A site that mixes aromatic and aliphatic side chains with charged ones poses a chemical problem: a binder has to cover nonpolar surface while compensating the polar groups from which it displaces water. The target here, a transglycosylase SLT domain-containing protein from Actinomycetes, presented such a site. All structures and outcomes below were computed, and remain plausible predictions untested by experiment.

The target sequence was: MTVLLGGCGGGVDIPDDMPPGPGVPLPAINIDAPGRAATQLSDWADQQSEEVGVDPVALEAYGYAAAVMARAEPECGIAWTTIAGIASVESAHGTHRGANLNSDGTVRPAIIGVPLDGTKGNAVIRDTDGGKLDNDKVFDRAVGPLQFIPETWKRWGVDANGDGNIDPQSIDDAALTAARYLCARGGNLTSPDGWQRALLAYNQSNKYMHVVRDRAAIYSIGQRV

The starting design, an 82-residue minibinder, was: VIDLTEEQMKEIKEFAKSLTPEQKEELQKIYELSKKDQEKVKDDFIKFLKKYGFGKDDPELPSFVENKYYLVLSKLIEIIGA

The two are predicted to dock like this:
Amino acid sequence: MTVLLGGCGGGVDIPDDMPPGPGVPLPAINIDAPGRAATQLSDWADQQSEEVGVDPVALEAYGYAAAVMARAEPECGIAWTTIAGIASVESAHGTHRGANLNSDGTVRPAIIGVPLDGTKGNAVIRDTDGGKLDNDKVFDRAVGPLQFIPETWKRWGVDANGDGNIDPQSIDDAALTAARYLCARGGNLTSPDGWQRALLAYNQSNKYMHVVRDRAAIYSIGQRV
Amino acid sequence: VIDLTEEQMKEIKEFAKSLTPEQKEELQKIYELSKKDQEKVKDDFIKFLKKYGFGKDDPELPSFVENKYYLVLSKLIEIIGA
């Protein structure tokens, strides 16, 4: 049995690289496998979960999204640590507002944010979906563990877990949708400019971008946020 | 995540078509500063939009610009660089 005394302050400083590190590499998988293909990452996700303290179902989703994008957009280079960093900030990996991440990757109850009505520094976004995804017919609300507004979800959403639904409350669907959006907006996320551009497109706050960078960096070295 | 709507995209494209080469250079300089000081860039970009008539015939900027300024800026830069 090993007591990790070195981690009590003599340990590792958070890397300050931009972009943050990519973390432990994924094993090769068949991204076209039937059903929830992310399950192929279960051994990797279990090992990472022990190190970073993130639900292995969430880690499977983040890894799968990165693997899909490695083929779909080879120039992007998005890492699972970036997706995990965003999910940490947006929903604590699907646990904000009393939600729990289920073994099928869905969050329940549905995560639905505050109305985007201009109060408390929030943007003003009027309802675009009749309340279908966010239960609000006056103003849109960000939904799911990756916090998409319904109109953005309509444009970018994808079925990543093979269940025939395009569901913002599925960590699989949300993670791959986020990766698609980030790659489209940033181009090359292995470059400092590309990564920053992607994150600022996701949320136009430097403070947000730096928090995500720090959390992704923490995950990249096998640490808990 | 908030993205540009199709209508907002059309408005941005129309504005981009109206820019002279000198105005495009001014916009590029604002974008390069975005790498260093986003609050100053937001102010400079908002002034740029007002100065050159974004939102045509309306003295006020469309409300989405304040909430999505970086997306508008990034899209304009993409269009004028094409």

In the binder's N-terminal loop, V1 lay against target F148, T152, Y181 and Y202, while D3 paired with target R155 and R185. Helices 2 to 4 met the target between D193 and N206. Each trial mutated the best design so far, called the parent.

The first trial combined V1->W, E6->Y and Y31->D, and predicted affinity turned out far lower. In the parent, V1 had hydrogen-bonded to the backbone of target Q147 and I149, Y31 had grazed target R197, and E6 had no lasting contact. The variant could not be placed reliably. Tryptophan may have crowded the valine's site, but no mutation was isolated.

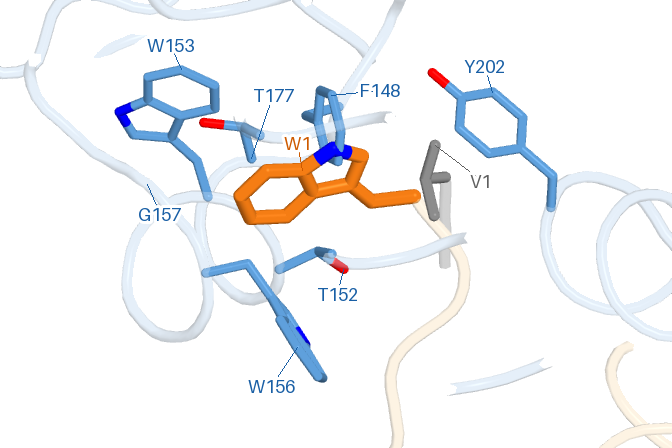
V1->W is laid onto the parent's pose, with the old side chain gray, the new one orange, and target residues including F148, W156 and Y202 blue. Throughout, dashed lines are the polar contacts of just the one model drawn; the text follows the consensus of the predictions, so the two can differ.

The second trial, V1->F, I2->W and D3->E, gave a much worse predicted binder. No dependable binding mode emerged. All three loop residues grew, including I2, which had rested on target I125 and I149, so the terminus perhaps no longer fitted.

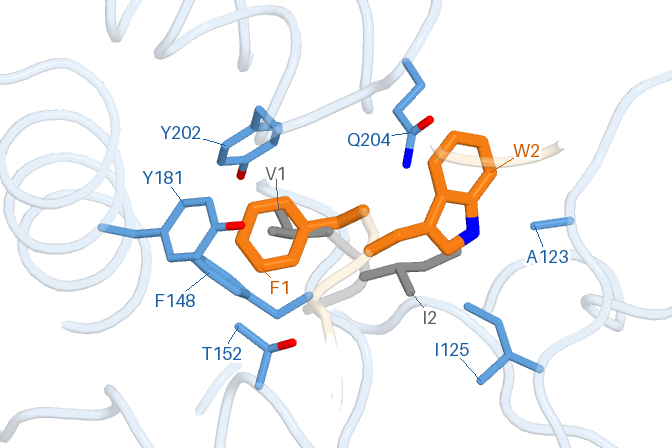
V1->F and I2->W are shown with target I125, F148, Y181 and Y202.

With D3->L alone, the binder was predicted to hold the target far more loosely. The aspartate had formed salt bridges with target R155 and R185 and a hydrogen bond with W156. Leucine, similar in size but nonpolar, could supply none of these, which probably explained why the variant found no reliable placement.

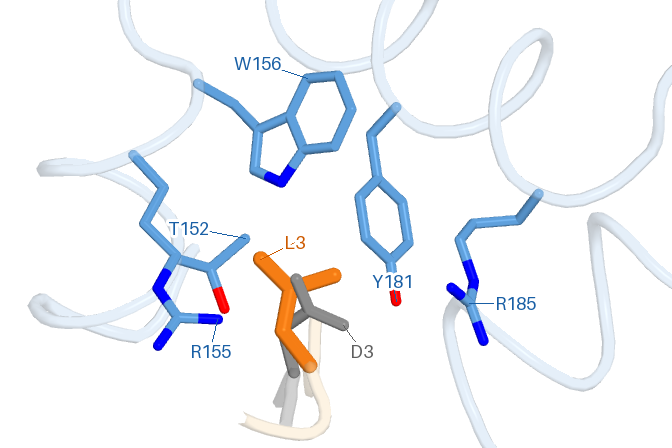
D3->L is shown with target R155, W156 and R185.

The fourth trial modified the binder through V1->P and K35->L, and its computed affinity rose. Proline kept the contacts with target F148, Y181 and Y202, although backbone hydrogen bonding diminished. In helix 2, leucine traded a salt bridge with target D193 for packing against D193, Q196 and R197. A stiffer terminus or broader packing could have helped, and both mutations were carried forward.

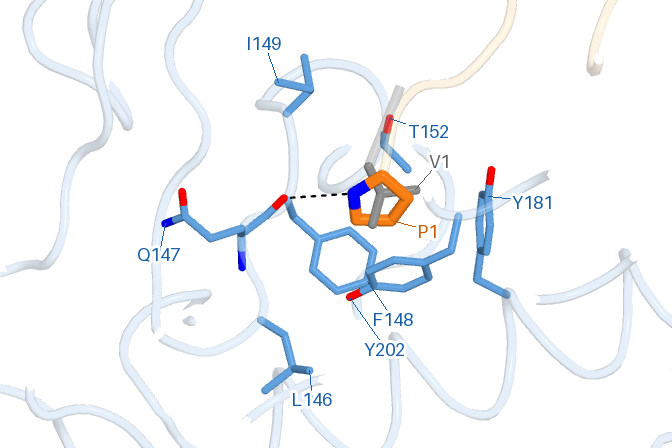
V1->P is shown with target F148, Y181 and Y202.

Once Q38->V was in the sequence, expected affinity was higher. This helix 3 glutamine had touched target L200 and N206. Valine retained both, reached target Q204 and gained a backbone hydrogen bond to N206, as did binder L35. The shorter side chain may have allowed a closer approach, and it was retained.

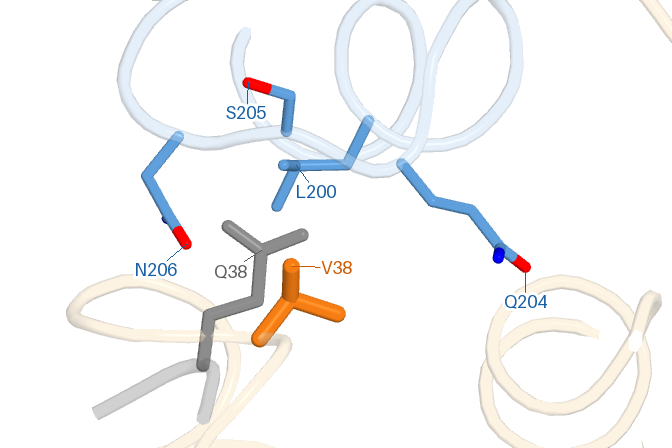
Q38->V is shown with target L200, Q204 and N206.

Y31->E and G81->N were evaluated together, and the prediction was favorable. In helix 2, glutamate replaced the tyrosine's hydrogen bond to target R197 with a salt bridge, whereas position 81 had no stable contact before or after. Charge pairing was the likelier cause, though not isolated, and both mutations entered the parent.

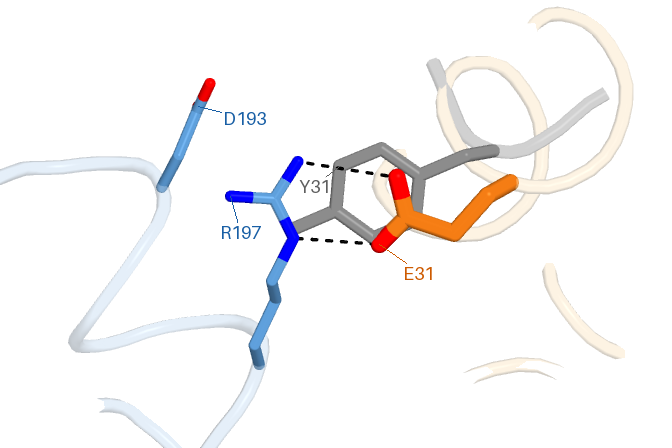
Y31->E is shown with target D193 and R197.

Following Y70->V, modelled affinity turned out much lower. The helix 4 tyrosine had covered target L200, A201 and Q204. Valine lost A201, and binder S34 and L35 lost their backbone hydrogen bonds to target N206, suggesting that the ring also helped to seat helix 2.

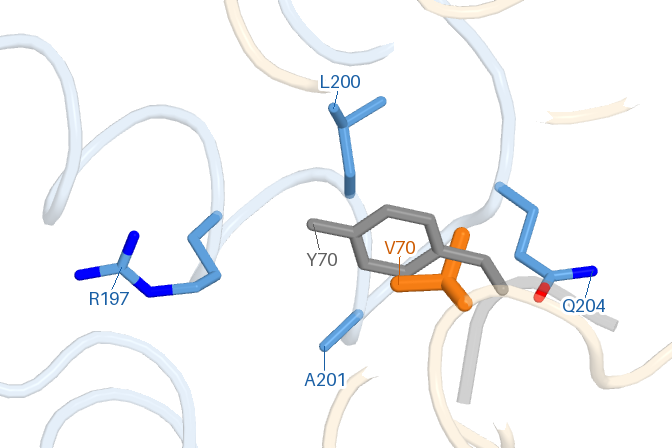
Y70->V is shown with target L200, A201 and Q204.

The eighth trial, S63->K with Y69->P, produced a far worse predicted binder. Position 63 stayed out of contact, but proline only brushed target Q204, which Y69 had engaged through packing and a backbone hydrogen bond. The binder shifted, and S34 and L35 lost their bonds to target N206. Proline, lacking an amide hydrogen, plausibly disturbed helix 4.

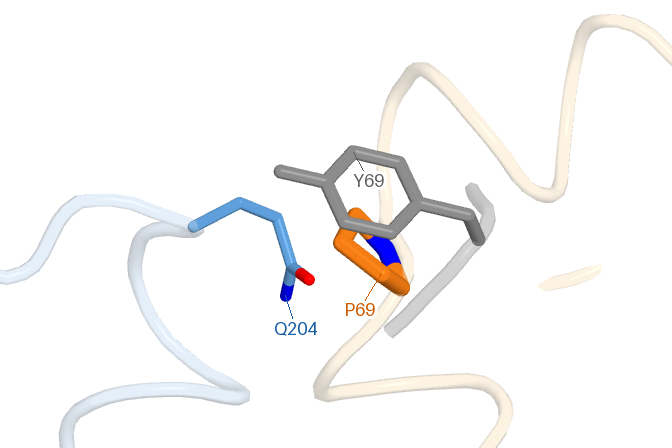
Y69->P is shown with target Q204.

As for Y70->A, the variant was expected to bind far more loosely. Alanine kept target L200 and the backbone hydrogen bond to Q204, but gave up packing against A201 and Q204. The bonds from helix 2 to target N206 again disappeared, supporting the inference that this position needed bulk.

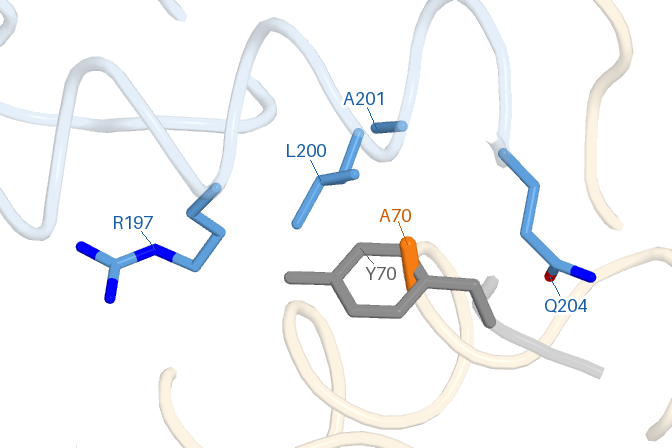
Y70->A is shown with target L200, A201 and Q204.

The tenth trial introduced D43->E and E78->V, and predicted affinity fell steeply. Neither original residue had held the target, and E43 did not either. V78, in helix 4, skimmed target A184 to G187 and R197, while packing against R197 passed from binder E31 and L35 to S74 and I77. These exchanges did not clearly explain so large a loss.

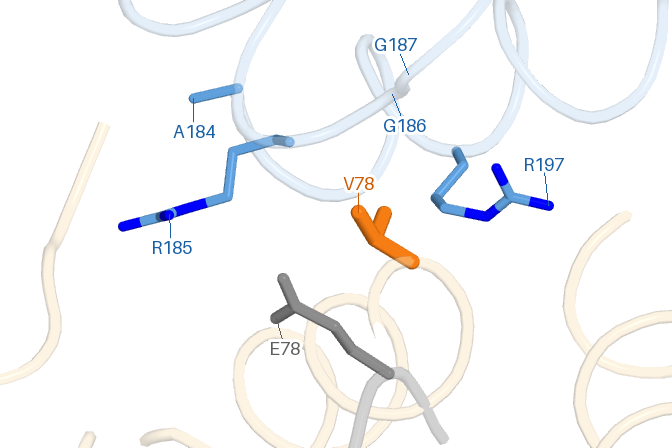
E78->V is shown with target A184, R185, G186 and R197.

Once P1->F was in place, computed affinity was far lower. Phenylalanine met the same target aromatics as proline, and added packing against target T152 and a backbone hydrogen bond with Q147. The contacts did not account for the decline, although greater bulk or lost rigidity might have.

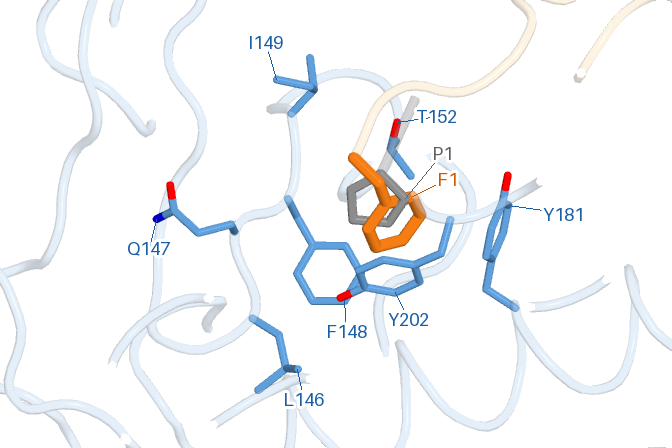
P1->F is shown with target Q147, F148, Y181 and Y202.

I30->L, K68->Q and K75->V were assessed next, and the predicted effect was roughly neutral. Position 30 remained out of contact, position 68 stayed at the fringe near target Q204, and V75 gained only a glancing contact with target R185. The changes appeared peripheral, and the parent was kept.

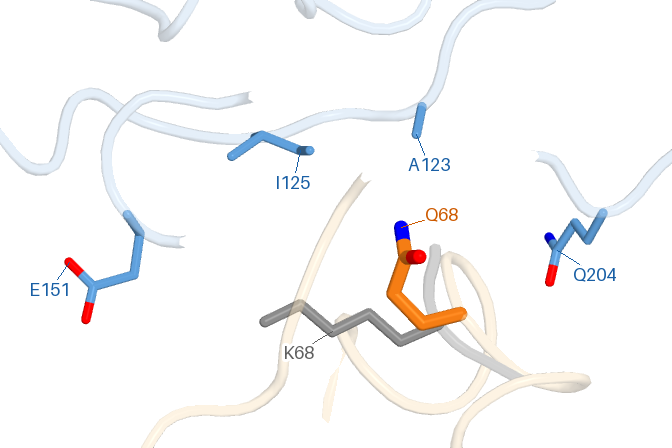
K68->Q is shown with target I125, E151 and Q204.

After I2->W, L4->R and Y70->I, predicted affinity proved far lower. In the parent, the I2 backbone had bonded to target Y181, L4 had lain near target R155, and Y70 had covered the patch around target A201. No trustworthy complex resulted, leaving crowding, repulsion between arginines and loss of the ring as possible causes.

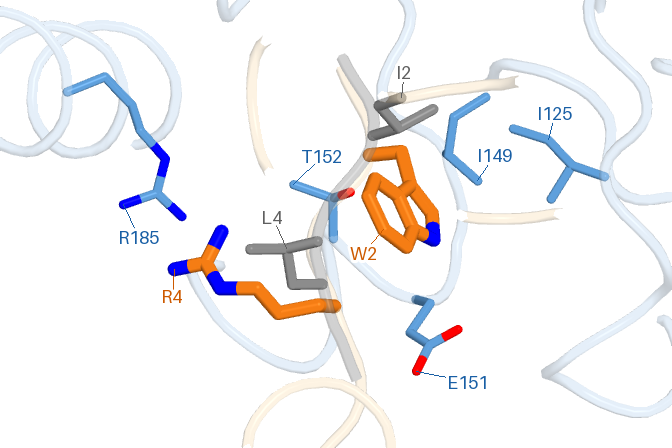
I2->W and L4->R are shown with target I125, I149, E151 and R185.

Pairing L35->V with L71->D gave a much worse modelled binder. L35 had leaned on target D193 and R197, and L71 on target A201, but the variant had no convincing bound arrangement. Burying a carboxylate against alanine would probably be costly, although the shortened residue 35 could also have contributed.

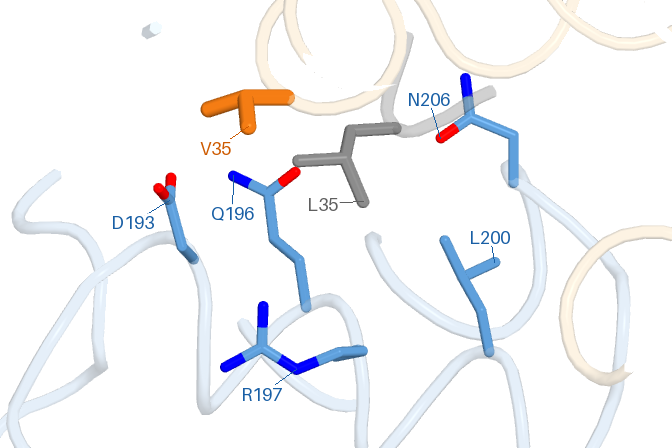
L35->V is shown with target D193, Q196, R197 and N206.

With M9->E, E32->K and E78->V, the binder was predicted to hold the target more tightly. In helix 1, M9 had hardly reached target R155, whereas glutamate bridged to both R155 and R185. In helix 2, K32 paired with target D193, where E32 had made no stable contact. V78 sat much as in the tenth trial, so the new salt bridges seemed the likelier source of the gain. All three mutations were carried forward.

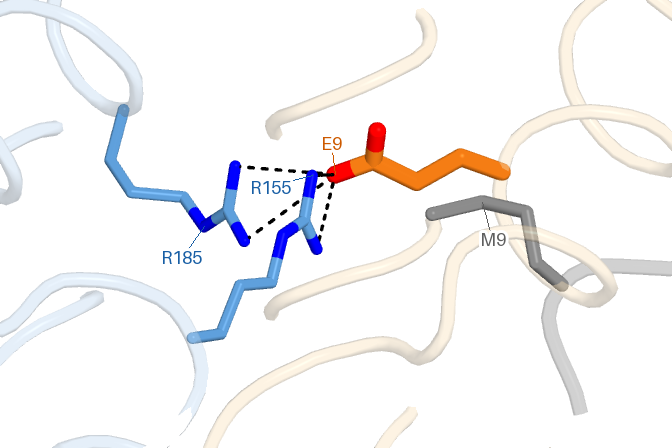
M9->E is shown with target R155 and R185.

The binder was then altered through P1->T and E31->D, and its expected affinity fell sharply. Threonine gained a hydrogen bond to the backbone of target I149 but lost the proline's contact with Y181. D31 preserved the salt bridge to target R197, which tentatively pointed to poorer packing at position 1.

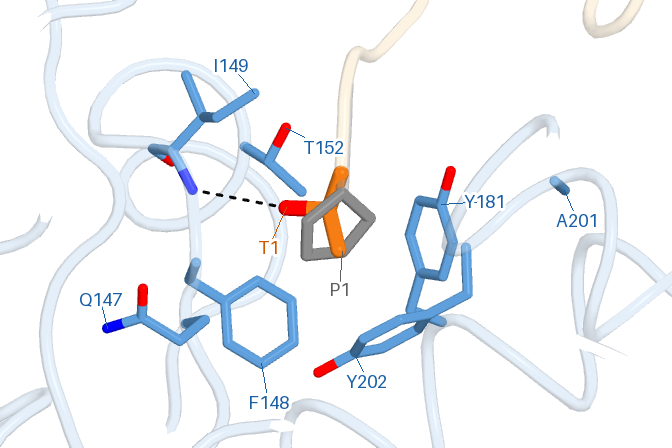
P1->T is shown with target F148, I149, Y181 and Y202.

Once P1->M, K36->N and Y70->W were in the sequence, predicted affinity was lower. Methionine kept the proline's aromatic partners and added packing against target T152, position 36 still grazed target N206, and tryptophan covered the same residues as tyrosine. The contacts left this result unexplained, and the parent stood.

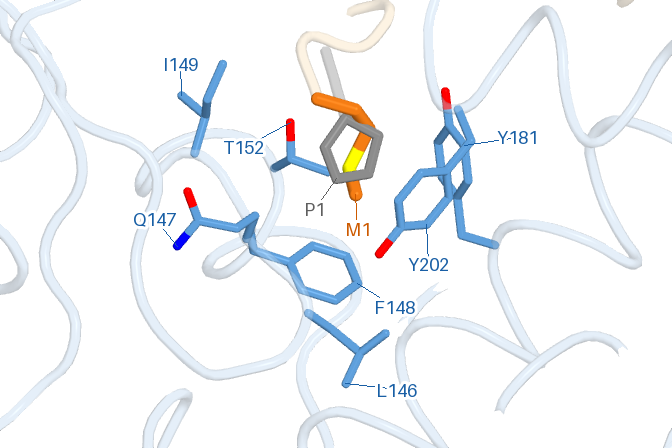
P1->M is shown with target F148, T152, Y181 and Y202.

The best design came from the fifteenth trial and carried V1->P, M9->E, Y31->E, E32->K, K35->L, Q38->V, E78->V and G81->N. It was predicted to bind far better than the starting design, through a confidently modelled interface.

Its sequence was: PIDLTEEQEKEIKEFAKSLTPEQKEELQKIEKLSLKDVEKVKDDFIKFLKKYGFGKDDPELPSFVENKYYLVLSKLIVIINA

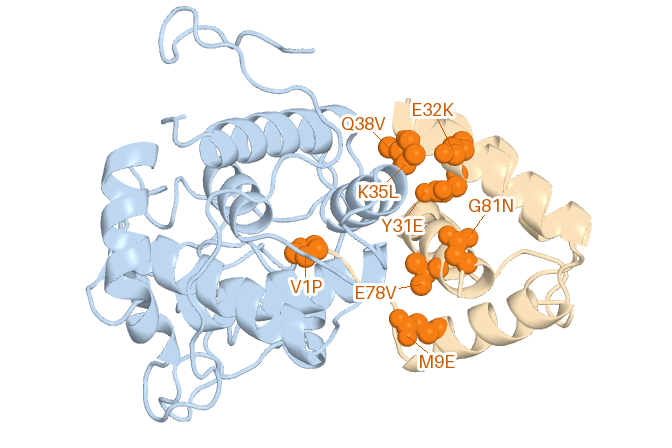
The final complex is shown with the target pale blue, the binder pale orange, and side chains that differ from the start as orange spheres.

Taken together, the predictions favored a compact, nonpolar proline at binder position 1 against target F148, Y181 and Y202, and a large aromatic side chain, tyrosine, at position 70 over target L200, A201 and Q204. They also favored complementary charges: aspartate at position 3 for target R155 and R185 and, on evidence from combined mutations, glutamate at 9 for the same arginines, glutamate at 31 for target R197 and lysine at 32 for target D193. Valine at 38 suited the surface near target N206, with leucines at 35 and 71 completing the packing. The predictions argued against removing the charge at position 3, shrinking residue 70 or placing phenylalanine at position 1. Less certainly, they disfavored other bulky additions to the terminal loop, threonine at 1, proline at 69 and aspartate at 71.